Client: A tyrosine sits on one strand of this site, near a leucine-bearing loop and a patch of arginine and lysine. The protein is a bacterial AtuA-like ferredoxin-fold domain-containing protein, and I have a 93-residue minibinder for it.

The target sequence is: MRIKLYDIAHSRAGDKGNTLTLSLIPYSAEDYPLLCARVTAEAVSHHLQDIVAGEITRYELPNLPALQFVCQQALTGGVTTSLTMDTHGKSLSYALLEMWVETEVNGQGAMDNG

The starting binder is: SPPPPARIPIELNQRGEDELDVEFIFELFDKLMDLKLKGKIPLNNELVRKIVREIKKAIEEAKDEYEDGDDVVVIIVIDVDEDGEPTVSVEIQ

The two are predicted to dock like this:
Amino acid sequence: MRIKLYDIAHSRAGDKGNTLTLSLIPYSAEDYPLLCARVTAEAVSHHLQDIVAGEITRYELPNLPALQFVCQQALTGGVTTSLTMDTHGKSLSYALLEMWVETEVNGQGAMDNG
Amino acid sequence: SPPPPARIPIELNQRGEDELDVEFIFELFDKLMDLKLKGKIPLNNELVRKIVREIKKAIEEAKDEYEDGDDVVVIIVIDVDEDGEPTVSVEIQ
């Protein structure tokens, strides 16, 4: 079963120089392990590849809980697109929250061996 | 003489929930990234976890001292020793 990330979490984005940041906070702490398993730095980089070109580092804050993503080299047209939408970062956080998340951690969800 | 510890004041406004909210996390990372880019702290997952743990501990210990709507300042002090090892303390004002 797939859900949209906005069904289980909220997000905020910002920028400082060439650095873009994205917070991802689950509405319920019980969903934090699912976020950790599914919303990897690689998954976020792939999902946002038309907007963000740089490498993404994921920082984990398990005591909140929350995830923080930082991209230190967002120098492509993706940054320009972000600047033309909302300088407070709402456009990038909305883009992140459109990500589909499988609720089953095995990665093959609905597919049977067969 | 040794360099002074990094001191990060962040305002915390208590509205609704008493936990750290998205706005606080955003401001925290804005300050942490500035210090990292200046070479003042070694920002990694270990340091981030330590910072958040100390913040939550300090807020919990001070919770009886403030009420909804109060503005408080969270003071995060990061001291990096001679070996490059960071230590973190947090106070509420």
């Amino acid at each position: 079963m797939r859900i949209k990330l906005y069904d289980i979490a909220h997000s905020r984005a910002g920028d400082k120089g060439n650095t873009l940041t994205l917070s991802l906070i689950p509405y319920s702490a019980e969903d934090y392990p699912l976020l950790c398993a599914r919303v990897t730095a690689e998954a976020v980089s792939h999902h946002l590849q038309d907007i963000v070109a740089g490498e993404i580092t994921r920082y984990e804050l398990p005591n909140l809980p929350a995830l923080q993503f930082v991209c230190q080299q967002a120098l492509t047209g993706g940054v320009t697109t972000s600047l033309t939408m909302d300088t407070h970062g709402k456009s990038l956080s909305y883009a992140l929250l459109e990500m589909w998340v499988e609720t089953e951690v095995n990665g093959q969800g609905a597919m049977d061996n067969g | 003489s040794p360099p002074p510890p990094a001191r990060i004041p962040i305002e915390l406004n208590q509205r609704g929930e008493d936990e750290l909210d998205v706005e606080f996390i955003f401001e925290l990372f804005d300050k942490l990234m500035d210090l990292k880019l200046k070479g003042k702290i070694p920002l990694n997952n270990e340091l981030v976890r330590k910072i958040v743990r100390e913040i939550k501990k300090a807020i919990e210990e001070a919770k009886d001292e403030y009420e909804d709507g109060d503005d408080v300042v969270v003071i995060i002090v990061i001291d990096v020793d001679e070996d490059g090892e960071p230590t973190v303390s947090v106070e509420i004002q």

How do they meet?

Consultant: Every structure and binding effect here is a computed prediction, with no laboratory measurement behind it. The tyrosine is the target's Y59. The binder's first helix lies across the target's strands, pairing binder E23 and D30 with target R12 and K16. Its second helix runs along the target's Y59 to L64. Each step makes a substitution in the binder and compares it with the working design, the best so far.

Client: Take N44V first. This loop asparagine only grazes the target's Y59.

Consultant: Predicted binding is reduced, and no reliable pose emerges. So faint a contact hardly explains that, though valine may suit the loop's shape less well. We keep N44.

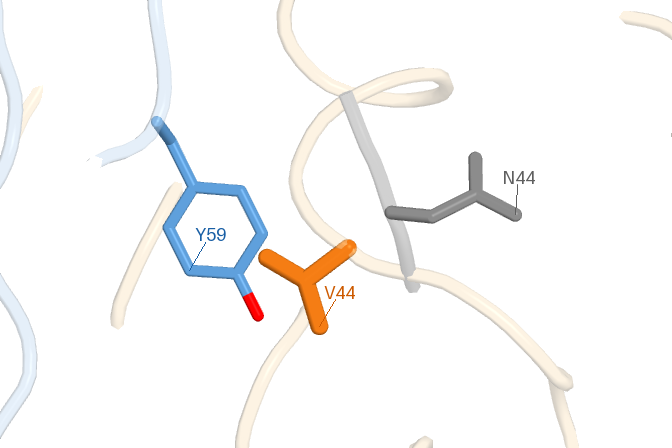
N44V laid onto the earlier pose near target Y59, with the old side chain gray, the new one orange and target residues blue. Throughout, dashed lines are the polar contacts of just the one model drawn; some don't hold up in repeat predictions, and the text doesn't count them.

Client: What about Y66F, at a loop position with no consistent target contact?

Consultant: Predicted binding is essentially unchanged. Phenylalanine makes no lasting contact either, so the hydroxyl seems irrelevant to the interface. Y66 stays.

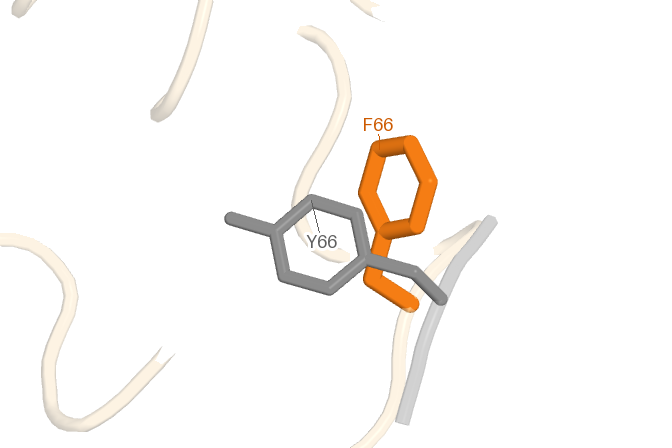
Y66F, with no target residue near enough to draw.

Client: And R53K? The arginine, on the second helix, brushes the target's N63.

Consultant: It scores about level with the working design. Lysine brushes N63 too, and one long, positive side chain apparently does as well as another at this margin. R53 remains.

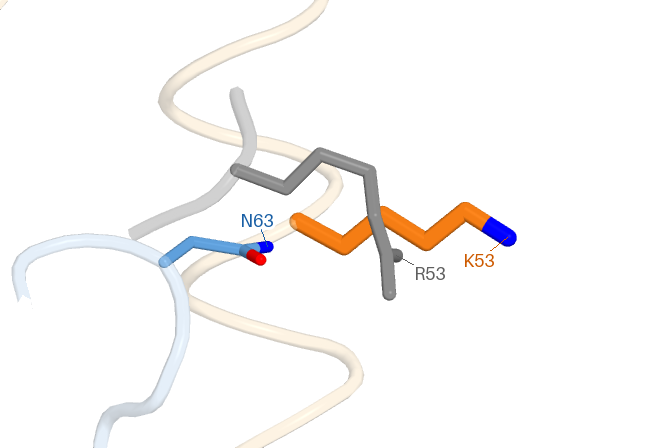
R53K beside target N63.

Client: N45Q is on the same helix. The asparagine rests against the target's Y59 and hydrogen-bonds to the backbone of E60.

Consultant: Predicted binding is greatly improved. Glutamine keeps both interactions and also packs against E60. Its extra methylene probably lets the amide reach the backbone while the side chain lies more fully along the strand. Elsewhere, binder I25 gains target A66, and binder F29 trades target L61 for V70. N45Q enters the working design.

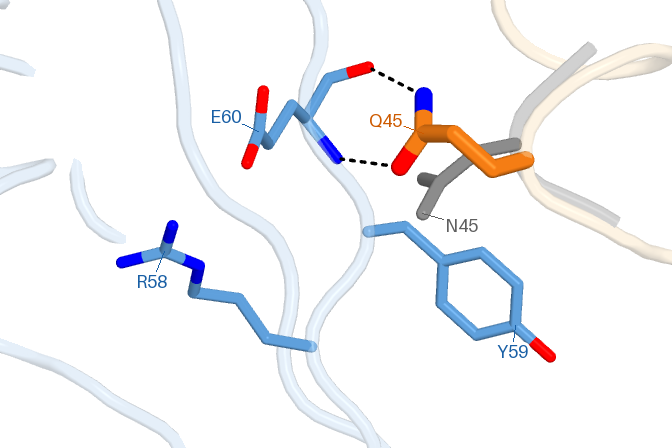
N45Q with target R58, Y59 and E60.

Client: How does F29H fare? This first-helix phenylalanine now lies against the target's Y59, Q68 and V70.

Consultant: It scores far below the working design, and the binder has no dependable placement. Histidine keeps a ring but brings polar nitrogens, which are likely costly to bury against tyrosine and valine. We keep F29.

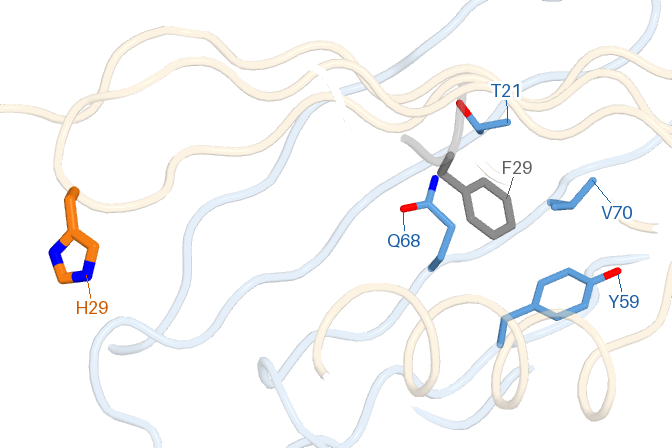
F29H laid onto the earlier pose, with target T21, Y59, Q68 and V70.

Client: Next is K56N. This second-helix lysine packs against the target's N63 and hydrogen-bonds to its backbone.

Consultant: Predicted binding is about the same. Asparagine keeps the hydrogen bond without the packing, suggesting that lysine's length and charge add little. K56 stays.

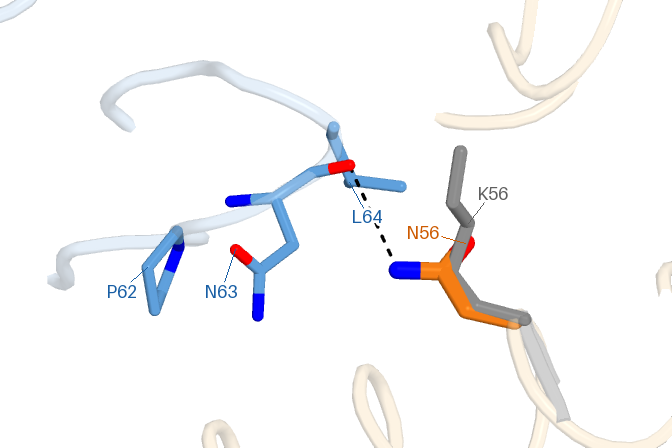
K56N with target P62, N63 and L64.

Client: What happens with F26T? The ring, on the first helix, covers the target's R12, A13 and G14.

Consultant: The variant is predicted to bind worse. Threonine only skims those residues, along with target T21 and S23. Alanine and glycine leave a shallow surface that a broad ring can cover, and threonine is probably too small for the job. F26 is retained.

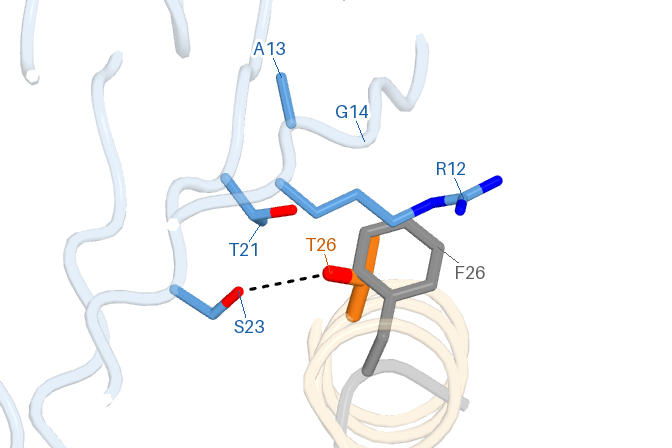
F26T with target R12, A13, G14, T21 and S23.

Client: Consider Q45K. The glutamine packs on the target's Y59 and E60 and bonds to the E60 backbone.

Consultant: Predicted binding is reduced. Lysine makes only glancing contact with both, and the hydrogen bond disappears. A positive charge near a glutamate might look attractive, but no salt bridge forms. The amide's fit seems to matter more, so Q45 stays.

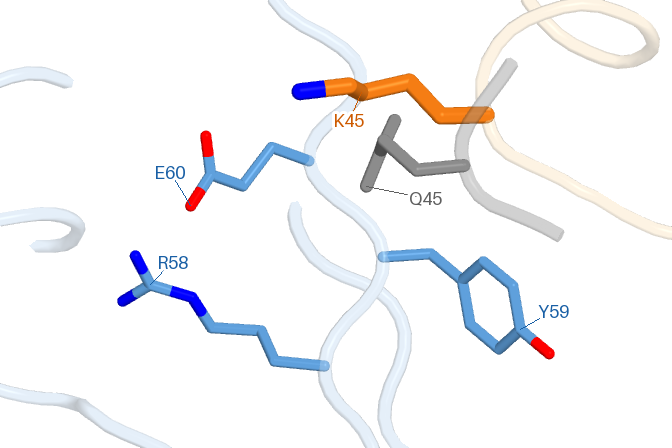
Q45K with target R58, Y59 and E60.

Client: And F29N, replacing the ring that meets the target's Y59, Q68 and V70?

Consultant: It is predicted to bind much worse, with no trustworthy pose. Asparagine is small and polar. Together with histidine, it suggests that this position needs a hydrophobic side chain. We keep F29.

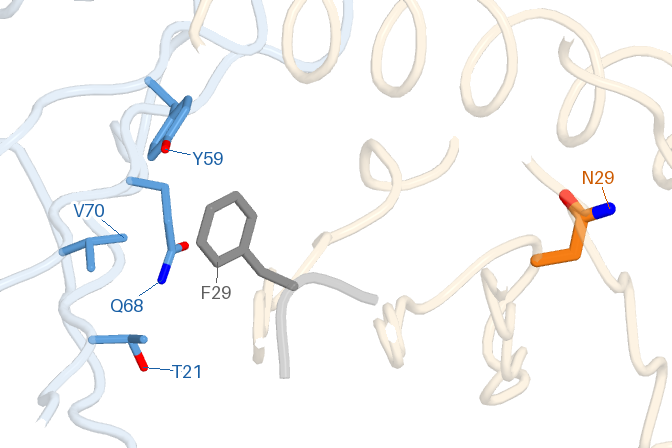
F29N laid onto the earlier pose, with target T21, Y59, Q68 and V70.

Client: What of E27D? This first-helix glutamate has no regular partner on the target.

Consultant: It scores above the working design. Aspartate has no regular partner either, and binder D34 stops packing against target K16, so the contacts don't explain the gain. The working design now carries N45Q+E27D.

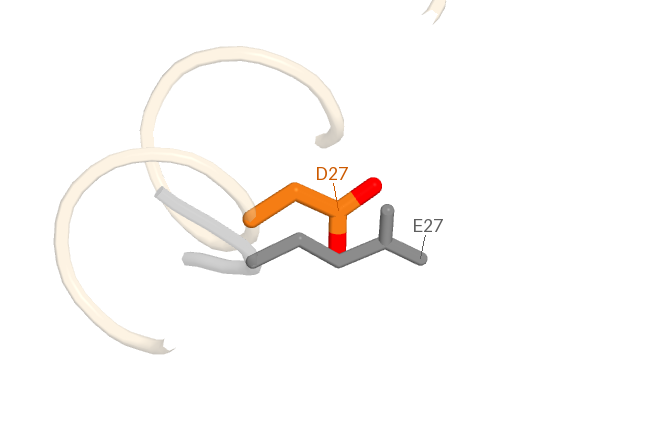
E27D, with no target residue near enough to draw.

Client: Now Q45N, in place of the glutamine that lies along the target's Y59 and E60 and bonds to the backbone there.

Consultant: Predicted binding is sharply reduced. Asparagine holds the hydrogen bond and the Y59 contact but loses the packing on E60, while binder F29 lets go of target V70. This mirrors the earlier step and supports the idea that length matters even with the same amide. Q45 remains.

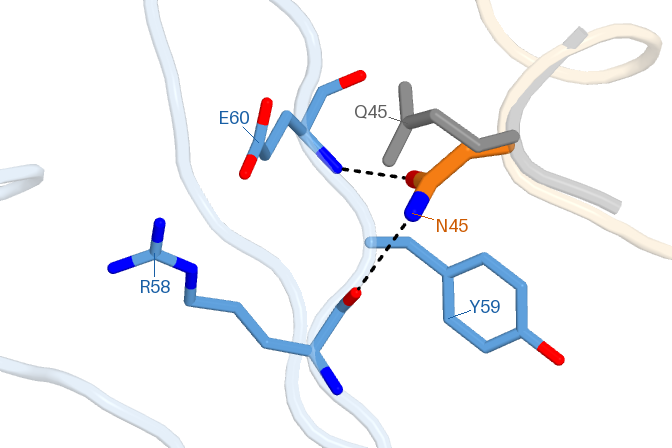
Q45N with target R58, Y59 and E60.

Client: How about I25K? The binder's I25, on the first helix, touches the target's L64 and the target's own I25.

Consultant: That scores far below the working design, and the prediction cannot settle on a pose. Lysine would put a charge against hydrophobic side chains, where it probably loses its water without finding a partner. The isoleucine stays.

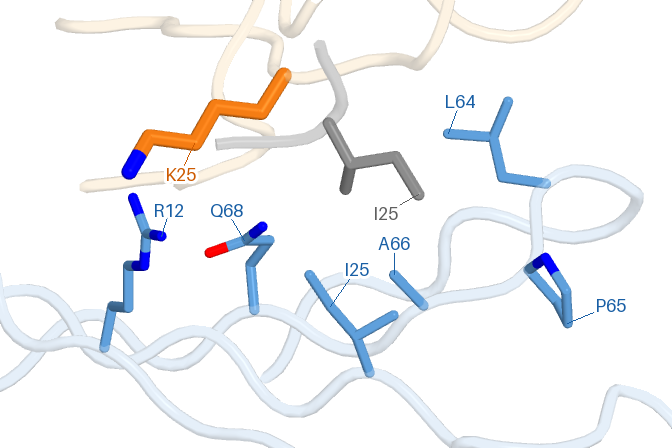
I25K laid onto the earlier pose, with target R12, I25, L64, P65, A66 and Q68.

Client: What does Q45D do, given glutamine's hold on the target's Y59 and E60?

Consultant: It is predicted to bind worse. Aspartate leaves that strand, packing on target P62 and hydrogen-bonding to N63, and binder F29 loses target Y59 and V70. It is short, cannot donate a hydrogen bond and may be repelled by E60. Of the residues tried here, only glutamine combines reach with a neutral amide, and we keep it.

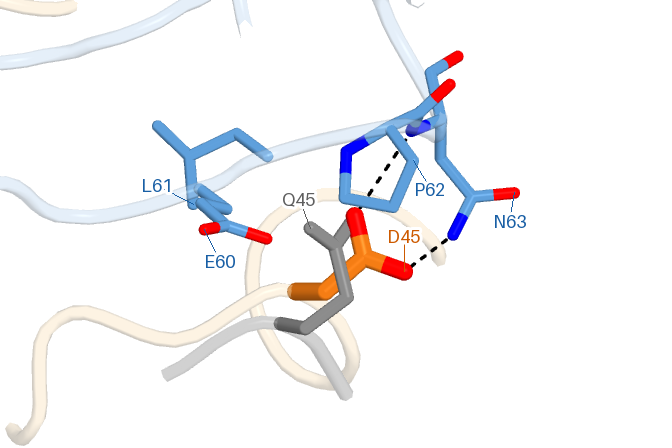
Q45D, with the old binder laid onto the new pose, beside target E60, L61, P62 and N63.

Client: Take V52M. This second-helix valine nestles against the target's L61, N63 and L64.

Consultant: Predicted binding is heavily reduced. Methionine still meets both leucines but loses N63, and contacts change on the first helix too, with binder V22 leaving target H10. The longer chain may prop the binder away from a loop that compact valine fits closely. V52 stays.

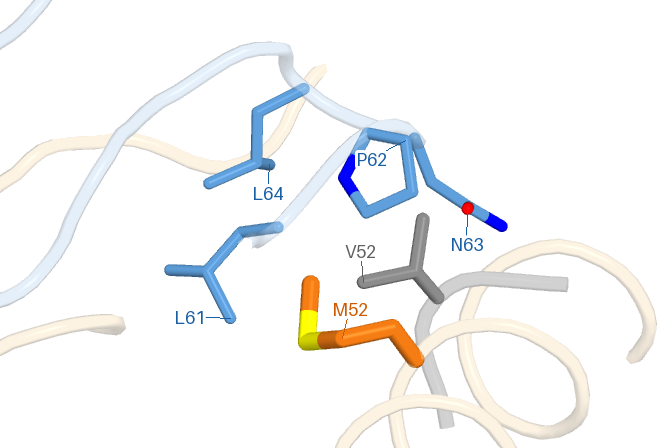
V52M with target L61, P62, N63 and L64.

Client: And E23Y? The glutamate forms a salt bridge with the target's R12.

Consultant: It scores far below the working design. Tyrosine packs against R12 but cannot pair with its charge, and the bridge from binder D34 to target K16 also goes. Ring contact appears to be a poor replacement for an acid here. We keep E23.

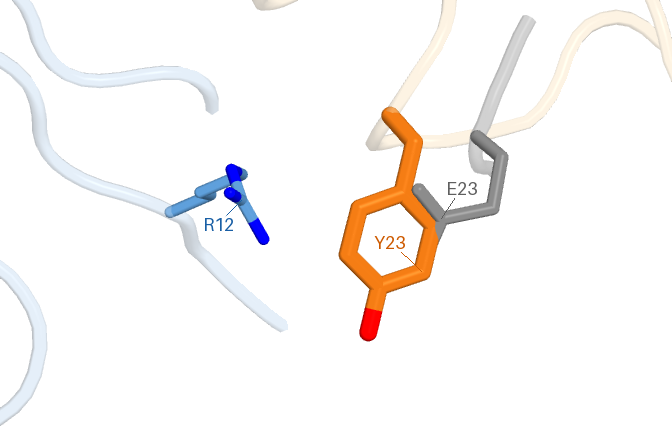
E23Y beside target R12.

Client: What about E23K, replacing that same partner of the target's R12?

Consultant: Predicted binding is reduced. Lysine scarcely reaches R12, which likely repels it, and binder D34 again loses its bridge to target K16. Both substitutions point to the value of the negative charge, though the contacts don't show why tyrosine costs more. E23 remains.

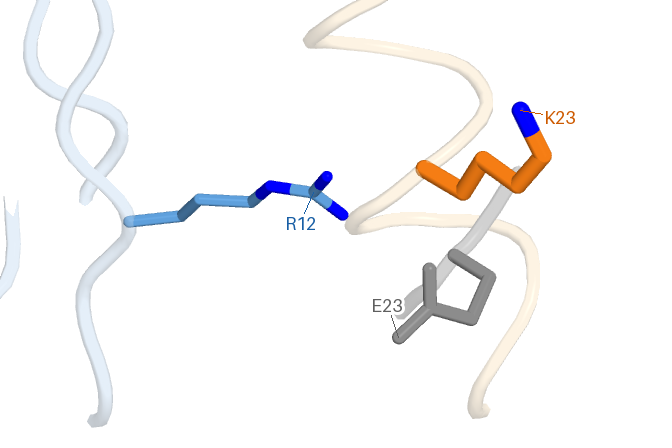
E23K beside target R12.

Client: Then F29L, again at the ring against the target's Y59, Q68 and V70?

Consultant: It is predicted to bind better. The pose shifts, and leucine packs on target L64 instead. Binder F26 gains target H10, S11 and S23, while binder V52 loses target L61 and L64, and binder K56 loses its bond to the target's N63 backbone. Unlike histidine and asparagine, leucine is wholly nonpolar, and its smaller size may let the helix settle differently on the strands. F29L joins the working design.

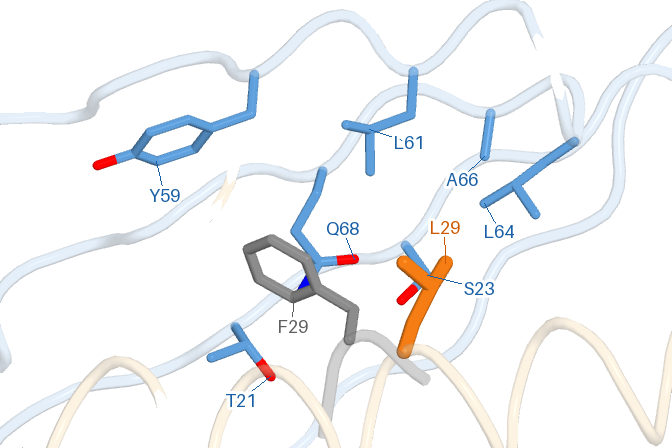
F29L with target T21, S23, Y59, L61, L64, A66 and Q68.

Client: Where does that leave the binder?

Consultant: The best design is E27D+F29L+N45Q. It scores far above the start, and its interface is predicted with confidence.

Its sequence is: SPPPPARIPIELNQRGEDELDVEFIFDLLDKLMDLKLKGKIPLNQELVRKIVREIKKAIEEAKDEYEDGDDVVVIIVIDVDEDGEPTVSVEIQ

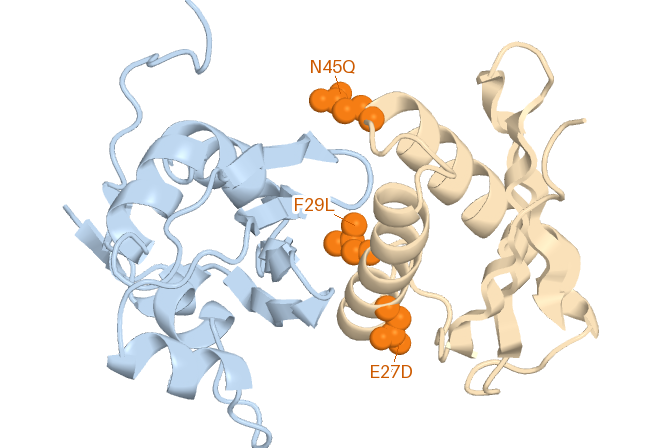
The final complex, with the target pale blue, the binder pale orange and the side chains that differ from the start as orange spheres.

Client: What does this target want from a binder?

Consultant: The predictions favor a hydrophobic helix face with acids beside it. Binder I25 meets target I25 and L64, binder L29 shares L64, and binder F26 spreads over target H10, S11, R12, S23 and I25. Position 26 seems to need a broad side chain, while 29 needs a nonpolar one but no ring.

The target's basic patch favors acidic partners. In the final pose, binder E23 and D27 pair with target R12, although D27 has no such bridge when first introduced. Binder D30 and D34 pair with target K16, and binder M33 covers target T21, Q68 and V70, but those three binder positions are untested.

On the second helix, the predictions favor glutamine at 45, bonded to the target's E60 backbone, and compact valine at 52. Binder positions 53, 56 and 66 tolerate the substitutions tried. The things to avoid are a charge at 25, a small side chain at 26, polar residues at 29, losing the acid at 23, valine at 44, a shorter or charged residue at 45, and extra length at 52.